# Mutating a minibinder against a DUF4176 protein

The target was a DUF4176 domain-containing protein from Eubacteriales.

Target sequence: MRYYPVGTVVSVKDSNAMLMIAGYLPNVKEGKVYDYFGVAYPFGMLKMDDYICFDHKIIDKVVHMGYSDSQTEEFLDRYEEMLGLLKGNNHSEGFGE

Starting binder sequence: MRKLNPKQRRASRAALRALKRYFPDADVESPQVQVLADGGALLMEKHKFKSADEWVRWFFGLN

In silico complex, binder last:
């Protein structure tokens, strides 16, 4: 699955919330690796640690796709590879769905 | 998330130092930067980079 570039605005499943993807943090809470970190749309951050970690699977719709070029695509390829390794390639778990 | 073995932990510490060299404002005490360094160690092992600096340059698209 192709991850979205920074600047992408998304809606969240089962929520009225929208988020803008601001980056790709491997881990911010309890040792869990998340796909993204983002900020609340439209106001962003009200303080310096006011960000939200979330996984691709909670995204409902892409409201606006962020800017992408070859640098974006190459970085996302490396990021996806790193995430796979950090999660332990533990598709031995039969990662369903 | 997997735990790193001792060799990987050494590689992660090297990755952390490299991240600080290339990004002096990086907070190496933060969980985010530490996990990024762990990912760097795994990538260095897989891609057989000669140094953590080589991984940083490759991963972030620096020359």
């Amino acid at each position: 699955m192709r991850y979205y570039p920074v600047g992408t605005v998304v809606s969240v499943k089962d929520s009225n919330a929208m988020l803008m993807i601001a980056g790709y943090l491997p881990n911010v809470k309890e040792g869990k690796v998340y796909d993204y970190f983002g900020v609340a749309y439209p106001f962003g951050m009200l303080k310096m640690d006011d960000y939200i970690c979330f996984d691709h699977k909670i995204i409902d719709k892409v409201v606006h796709m962020g800017y992408s070029d070859s640098q974006t695509e190459e970085f996302l390829d490396r990021y996806e590879e790193m995430l796979g390794l950090l999660k332990g390639n533990n598709h031995s778990e039969g990662f369903g769905e | 998330m997997r735990k790193l073995n001792p060799k990987q932990r050494r590689a992660s510490r090297a990755a952390l130092r490299a991240l600080k060299r290339y990004f002096p404002d990086a907070d190496v005490e933060s969980p985010q930067v530490q996990v990024l360094a762990d990912g760097g160690a795994l990538l260095m092992e897989k891609h057989k980079f000669k140094s953590a600096d080589e991984w940083v340059r490759w991963f972030f698209g620096l020359n």

All structures and binding effects described here were predicted by computation, and none was measured in a laboratory.

## Mutant 1: H47V+W58F

H47V+W58F greatly underperformed in silico against the starting design, which remained the reference. Binder His47 had hydrogen-bonded to target Glu81, while binder Trp58 lay against target Arg78 and bonded to it through the backbone. The mutant could not be placed reliably on the target. Valine's lack of a polar group and phenylalanine's smaller ring may both have contributed.

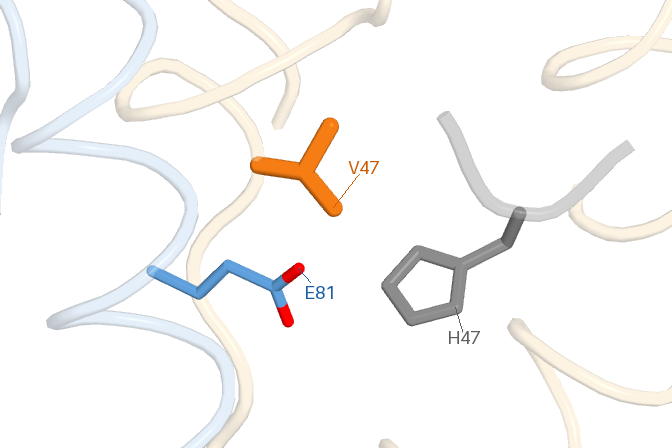
H47V beside target Glu81, overlaid on the earlier design's pose, with the old side chain gray, the new one orange and the target blue. Dashes in these pictures mark polar contacts in a single prediction; the text counts only contacts that most of the models share.

## Mutant 2: Q32A

Q32A left predicted binding about the same and was not kept. Binder Gln32 had rested on target Leu25 and hydrogen-bonded to target Tyr51, whereas alanine only grazed the target's Leu25 and Pro26. The glutamine's contacts apparently added little.

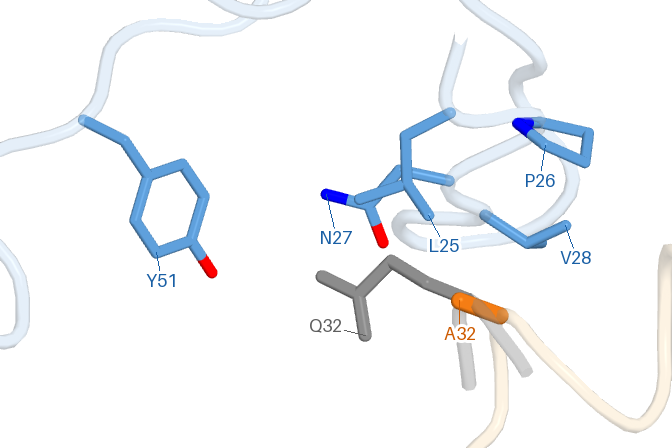
Q32A with target Leu25, Pro26 and Tyr51.

## Mutant 3: L42G+F59I

With L42G+F59I, predicted binding was far weaker, and the pair was dropped. Binder Leu42 had covered target Leu85 and Leu86, and binder Phe59 had nestled among target Phe75, Arg78, Tyr79 and Met82. No dependable complex emerged. Both mutations removed hydrophobic surface, and glycine may also have loosened the binder's second helix, but their effects could not be separated.

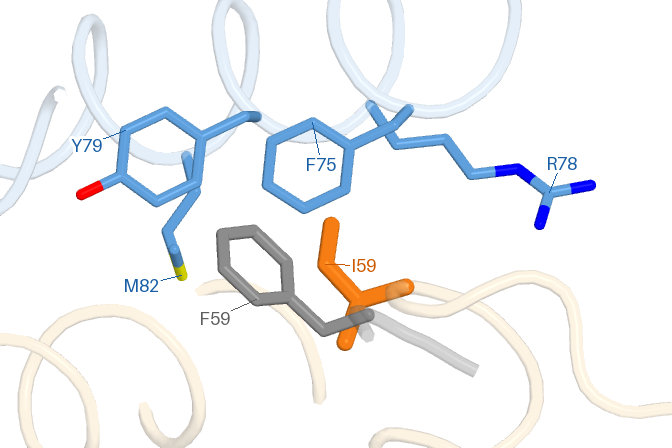
F59I among target Phe75, Arg78, Tyr79 and Met82.

## Mutant 4: P31S+Q32R

The predicted effect of P31S+Q32R was neutral, so the reference stood. Binder Pro31 had made no lasting contact, and serine merely brushed target Asn27 and Val28. Binder Arg32 gave up the bond to target Tyr51 and spread across the target's Leu25, Pro26, Asn27 and Phe37. The broader contact brought no evident benefit.

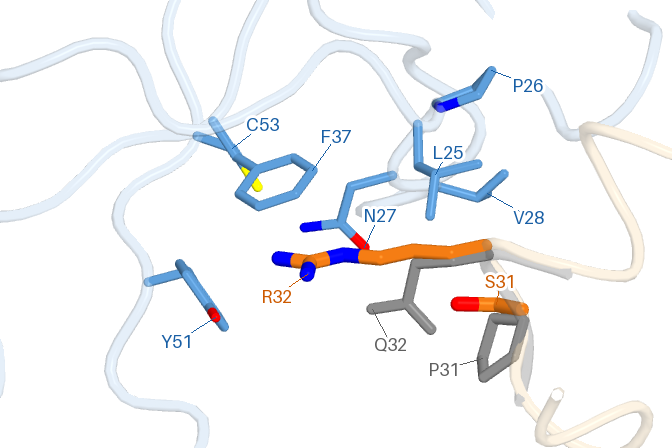
P31S+Q32R near target Leu25, Pro26, Asn27, Val28 and Phe37.

## Mutant 5: Q32R

Alone, Q32R roughly matched the reference in silico and was set aside. In place of glutamine's bond to target Tyr51, arginine hydrogen-bonded to the backbone of target Tyr24 and Leu25 and leaned on the target's Leu25 and Phe37. Arginine is a good donor to backbone carbonyls, but the exchange seemed an even one.

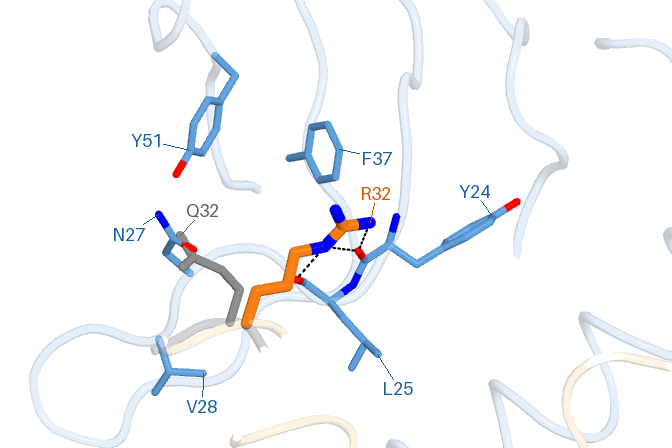
Q32R with target Tyr24, Leu25, Phe37 and Tyr51.

## Mutant 6: V35I+G40S

V35I+G40S was much less likely to bind, by the model, and was discarded. In the binder's second helix, Val35 had touched target Pro26 and Leu86, and Gly40 had just reached target Met82. The mutant's position on the target was uncertain. Both residues grew slightly, so crowding was a plausible cause.

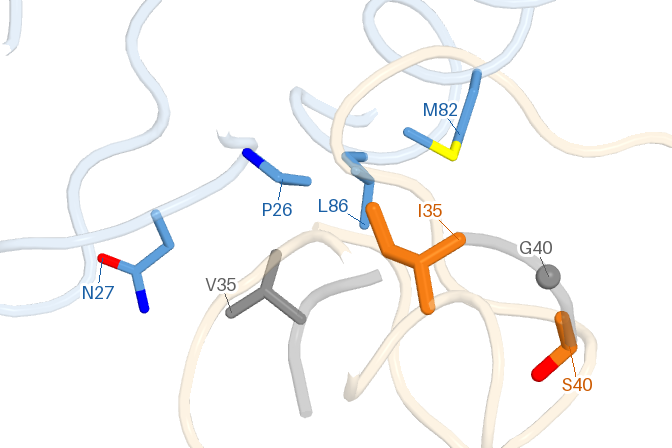
V35I+G40S overlaid on the earlier design's pose, with target Pro26, Asn27, Met82 and Leu86.

## Mutant 7: P31S

P31S by itself made no appreciable difference to predicted binding and was not adopted. Serine gained a glancing contact with target Asn27, while binder Val35 lost its contact with target Leu86. The position evidently tolerated either proline or serine in this background.

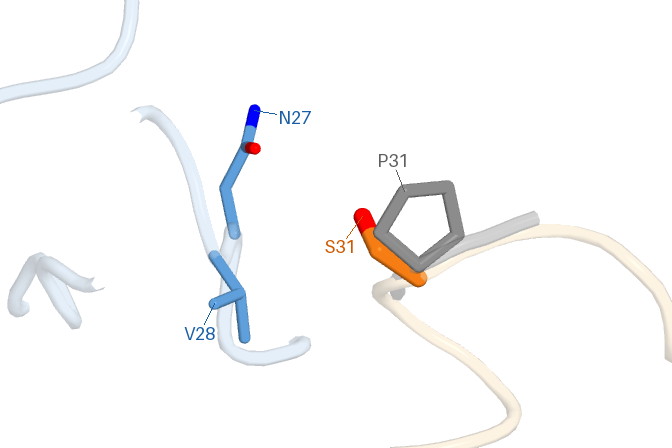
P31S beside target Asn27 and Val28.

## Mutant 8: G39I+W58E

G39I+W58E had a strongly negative predicted effect, leaving the reference unchanged. Binder Gly39 had sat close to target Met82 and Leu86, and binder Trp58 against target Arg78. The model found no convincing arrangement for the mutant. Isoleucine may not have fitted, and glutamate, although opposite in charge to arginine, lacked tryptophan's broad packing face.

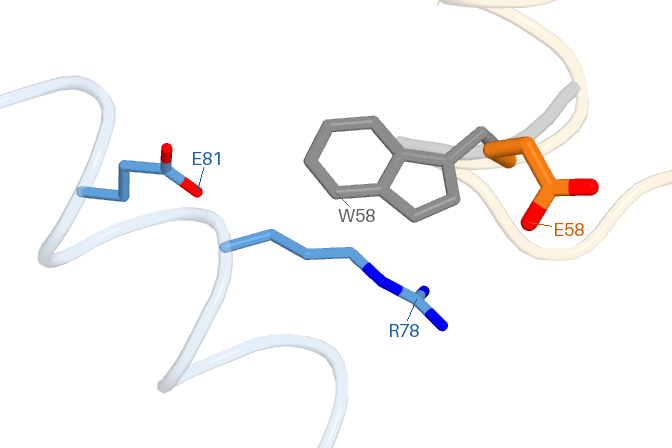
W58E overlaid on the earlier design's pose, with target Arg78 and Glu81.

## Mutant 9: H47K

Predicted binding was weaker with H47K, so histidine stayed. Lysine formed a salt bridge with target Glu81, replacing histidine's hydrogen bond and packing, and neighboring binder Lys46 stopped packing against that glutamate. This suggested that a close fit around target Glu81 mattered more than an added charge pair.

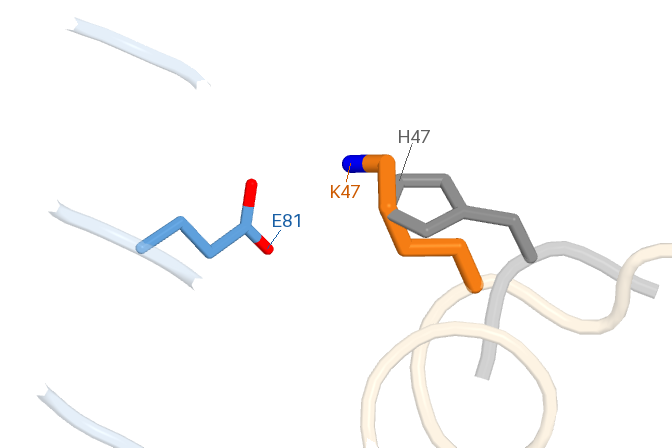
H47K next to target Glu81.

## Mutant 10: L43F

L43F underperformed the reference by a wide margin in silico and was rejected. Binder Leu43 had fitted between Glu81, Met82 and Leu85 on the target helix, and with phenylalanine no trustworthy complex was obtained. Here a single mutation accounted for the loss, probably because the space suited leucine's shape better than a rigid ring.

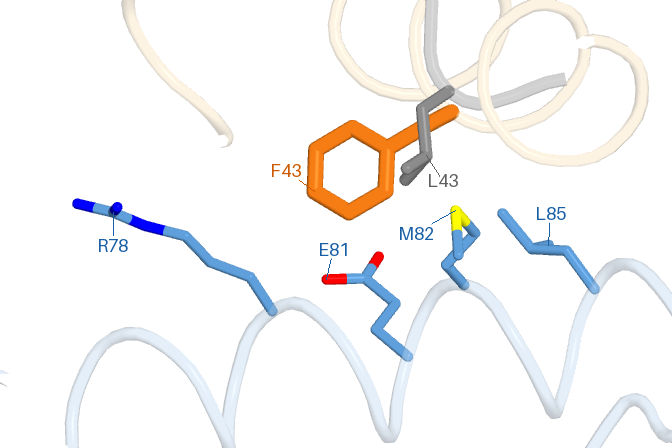
L43F with target Arg78, Glu81, Met82 and Leu85.

## Mutant 11: R2K+G39A+L43H

By the model, R2K+G39A+L43H was far less likely to bind, and none of its mutations was retained. Binder Arg2 had contacted target Gly88 and Asn89, while binder Gly39 and Leu43 faced the target helix around Met82. The new contacts could not be established. Another ring at binder position 43 echoed L43F, although the other mutations may have shared the blame.

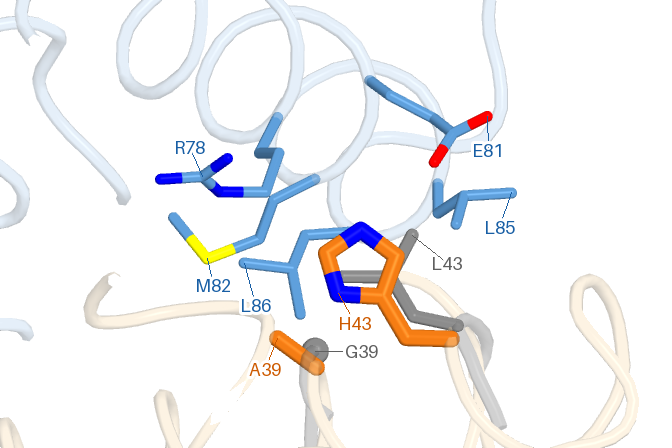
G39A+L43H with target Glu81, Met82, Leu85 and Leu86.

## Mutant 12: P31S+V35R

P31S+V35R outperformed the starting design in silico and became the reference. Where binder Val35 had touched target Pro26 and Leu86, arginine reached target Val33 and hydrogen-bonded to the backbone of target Lys32. Binder Ser31 now bonded to the backbone of target Val28, and binder Ser30 to target Asn27. Binder Gln32 switched from target Tyr51 to the backbone of target Tyr24 and Leu25.

Loops often leave backbone groups free to hydrogen-bond, and engaging them plausibly explained the gain. Since P31S alone had been neutral, V35R appeared necessary, either by itself or in cooperation with the serine.

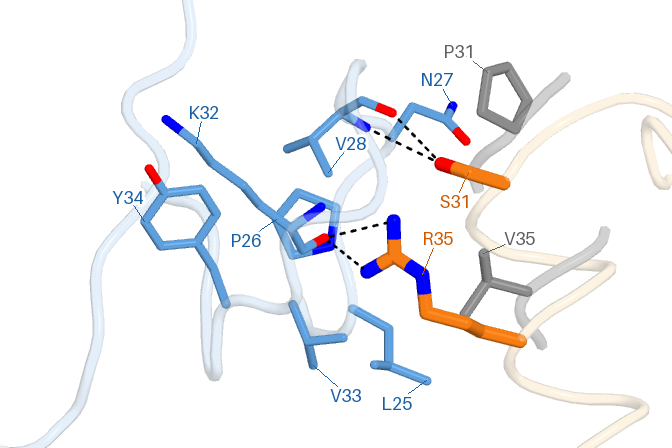
P31S+V35R with target Asn27, Val28, Lys32 and Val33.

## Mutant 13: S31Y+G39Q+L42M

S31Y+G39Q+L42M made predicted binding much weaker than that of the new reference and was abandoned. Binder Ser31 had bonded to the backbone of target Val28, binder Gly39 had skimmed target Met82 and Leu86, and binder Leu42 had rested on target Leu85 and Leu86. No reliable binding mode was found. Replacing small residues with large ones may have pushed the surfaces apart, and methionine's part was unknown.

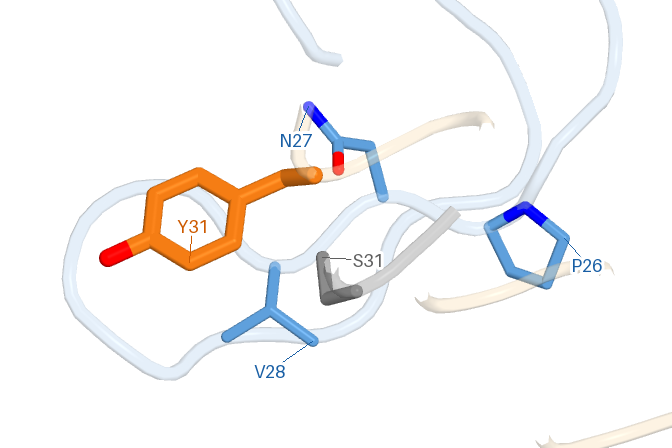
S31Y near target Pro26, Asn27 and Val28.

## Mutant 14: M1E

The predicted effect of M1E was positive, and it joined P31S+V35R in the reference. At the binder's N-terminus, Met1 had made a backbone hydrogen bond to target Asn90, whereas glutamate settled against target Leu86. Binder Ser31 gained packing with target Val28, and binder Arg35 with target Leu25. The bonds from binder Ser30 to target Asn27 and from binder Arg35 to target Lys32 disappeared. With no new salt bridge, these mixed changes did not clearly explain the improvement.

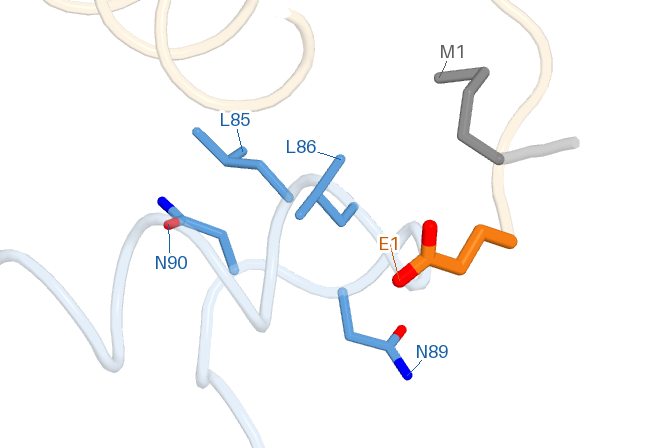
M1E with target Leu85, Leu86, Asn89 and Asn90.

## Mutant 15: R9E+Q32R+D38N

Predicted binding was stronger with R9E+Q32R+D38N, and all three mutations were carried forward. Binder Arg32 preserved glutamine's hydrogen bonds to target Tyr24, Leu25 and Asn27, and extended its packing to the target's Pro26, Asn27 and Phe37. Before and after, binder position 9 in the first helix made no persistent contact, and binder position 38 only grazed target Leu86.

Arg32 made the most visible difference, but Q32R had been neutral earlier. It may have benefited from its altered neighbors, or the other mutations may have helped indirectly.

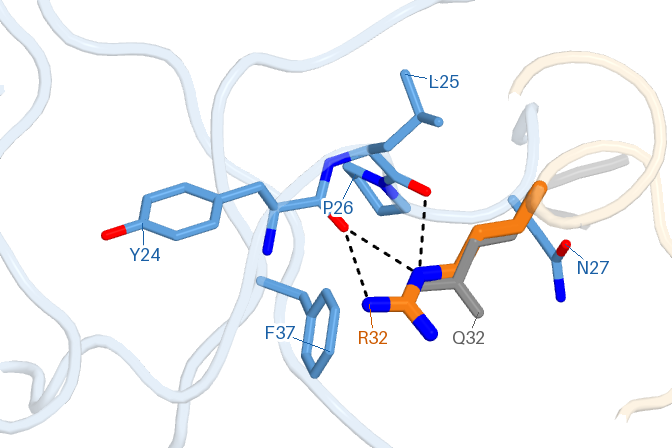
Q32R with target Tyr24, Leu25, Pro26, Asn27 and Phe37.

## Mutant 16: S31P+L36A+G39A

S31P+L36A+G39A underperformed severely in silico, and the reference was retained. Binder Ser31 had hydrogen-bonded to target Asn27 and Val28, binder Leu36 had bridged target Leu25 and Met82, and binder Gly39 had lain near target Met82 and Leu86. The mutant had no well-defined placement. Proline cannot donate hydrogen bonds, and the alanines shortened the bridge and added bulk at the glycine, so any of the three could have hurt.

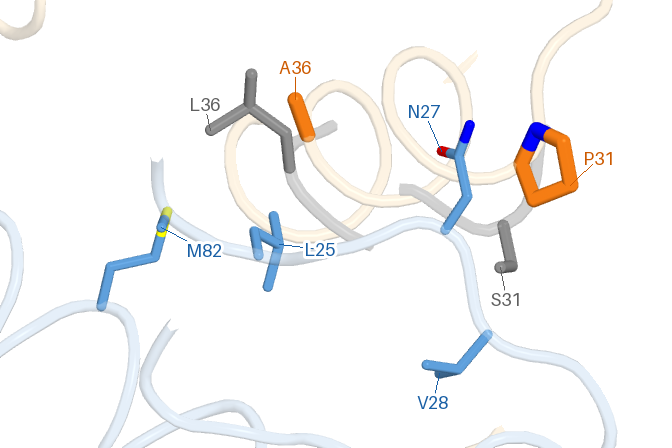
S31P+L36A with target Leu25, Asn27, Val28 and Met82.

## The resulting design

The best design was mutant 15, which carried M1E+R9E+P31S+Q32R+V35R+D38N. It far outperformed the starting design in silico, and its interface was predicted with confidence.

Final binder sequence: ERKLNPKQERASRAALRALKRYFPDADVESSRVQRLANGGALLMEKHKFKSADEWVRWFFGLN

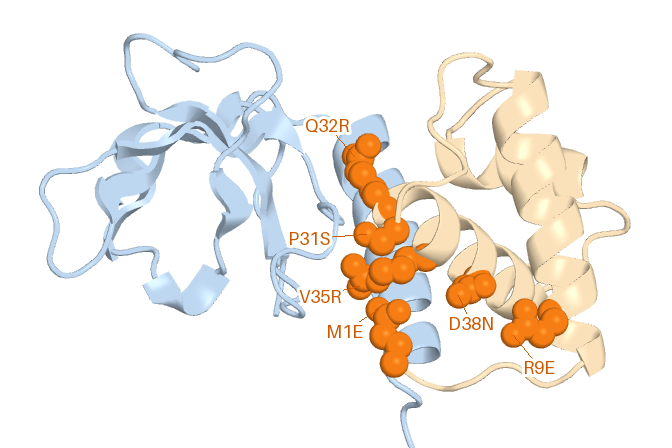
The whole final complex, with the target pale blue, the binder pale orange and side chains that differ from the start as orange spheres.

## What the target wanted from a binder

Along the target helix from Phe75 to Leu86, the predictions favored keeping the binder's hydrophobic face: leucines at 36, 42 and 43, with aromatic Trp58 and Phe59. Binder Lys46 and His47 supplied polar partners for target Glu81. Of these residues, only Leu43 and His47 were tested singly, so the evidence for them was firmest.

At the target's loop residues from Tyr24 to Val33, the predictions favored binder side chains that combined hydrogen bonding with packing: a small serine at 31 and long arginines at 32 and 35. Their benefit appeared in combinations, while glutamate at binder position 1 helped as a single mutation.

The predictions argued against a ring at binder position 43 and lysine at 47. More tentatively, they favored leaving binder Gly39 and Gly40 small, since every mutant that enlarged either had far weaker predicted binding, though always alongside other mutations.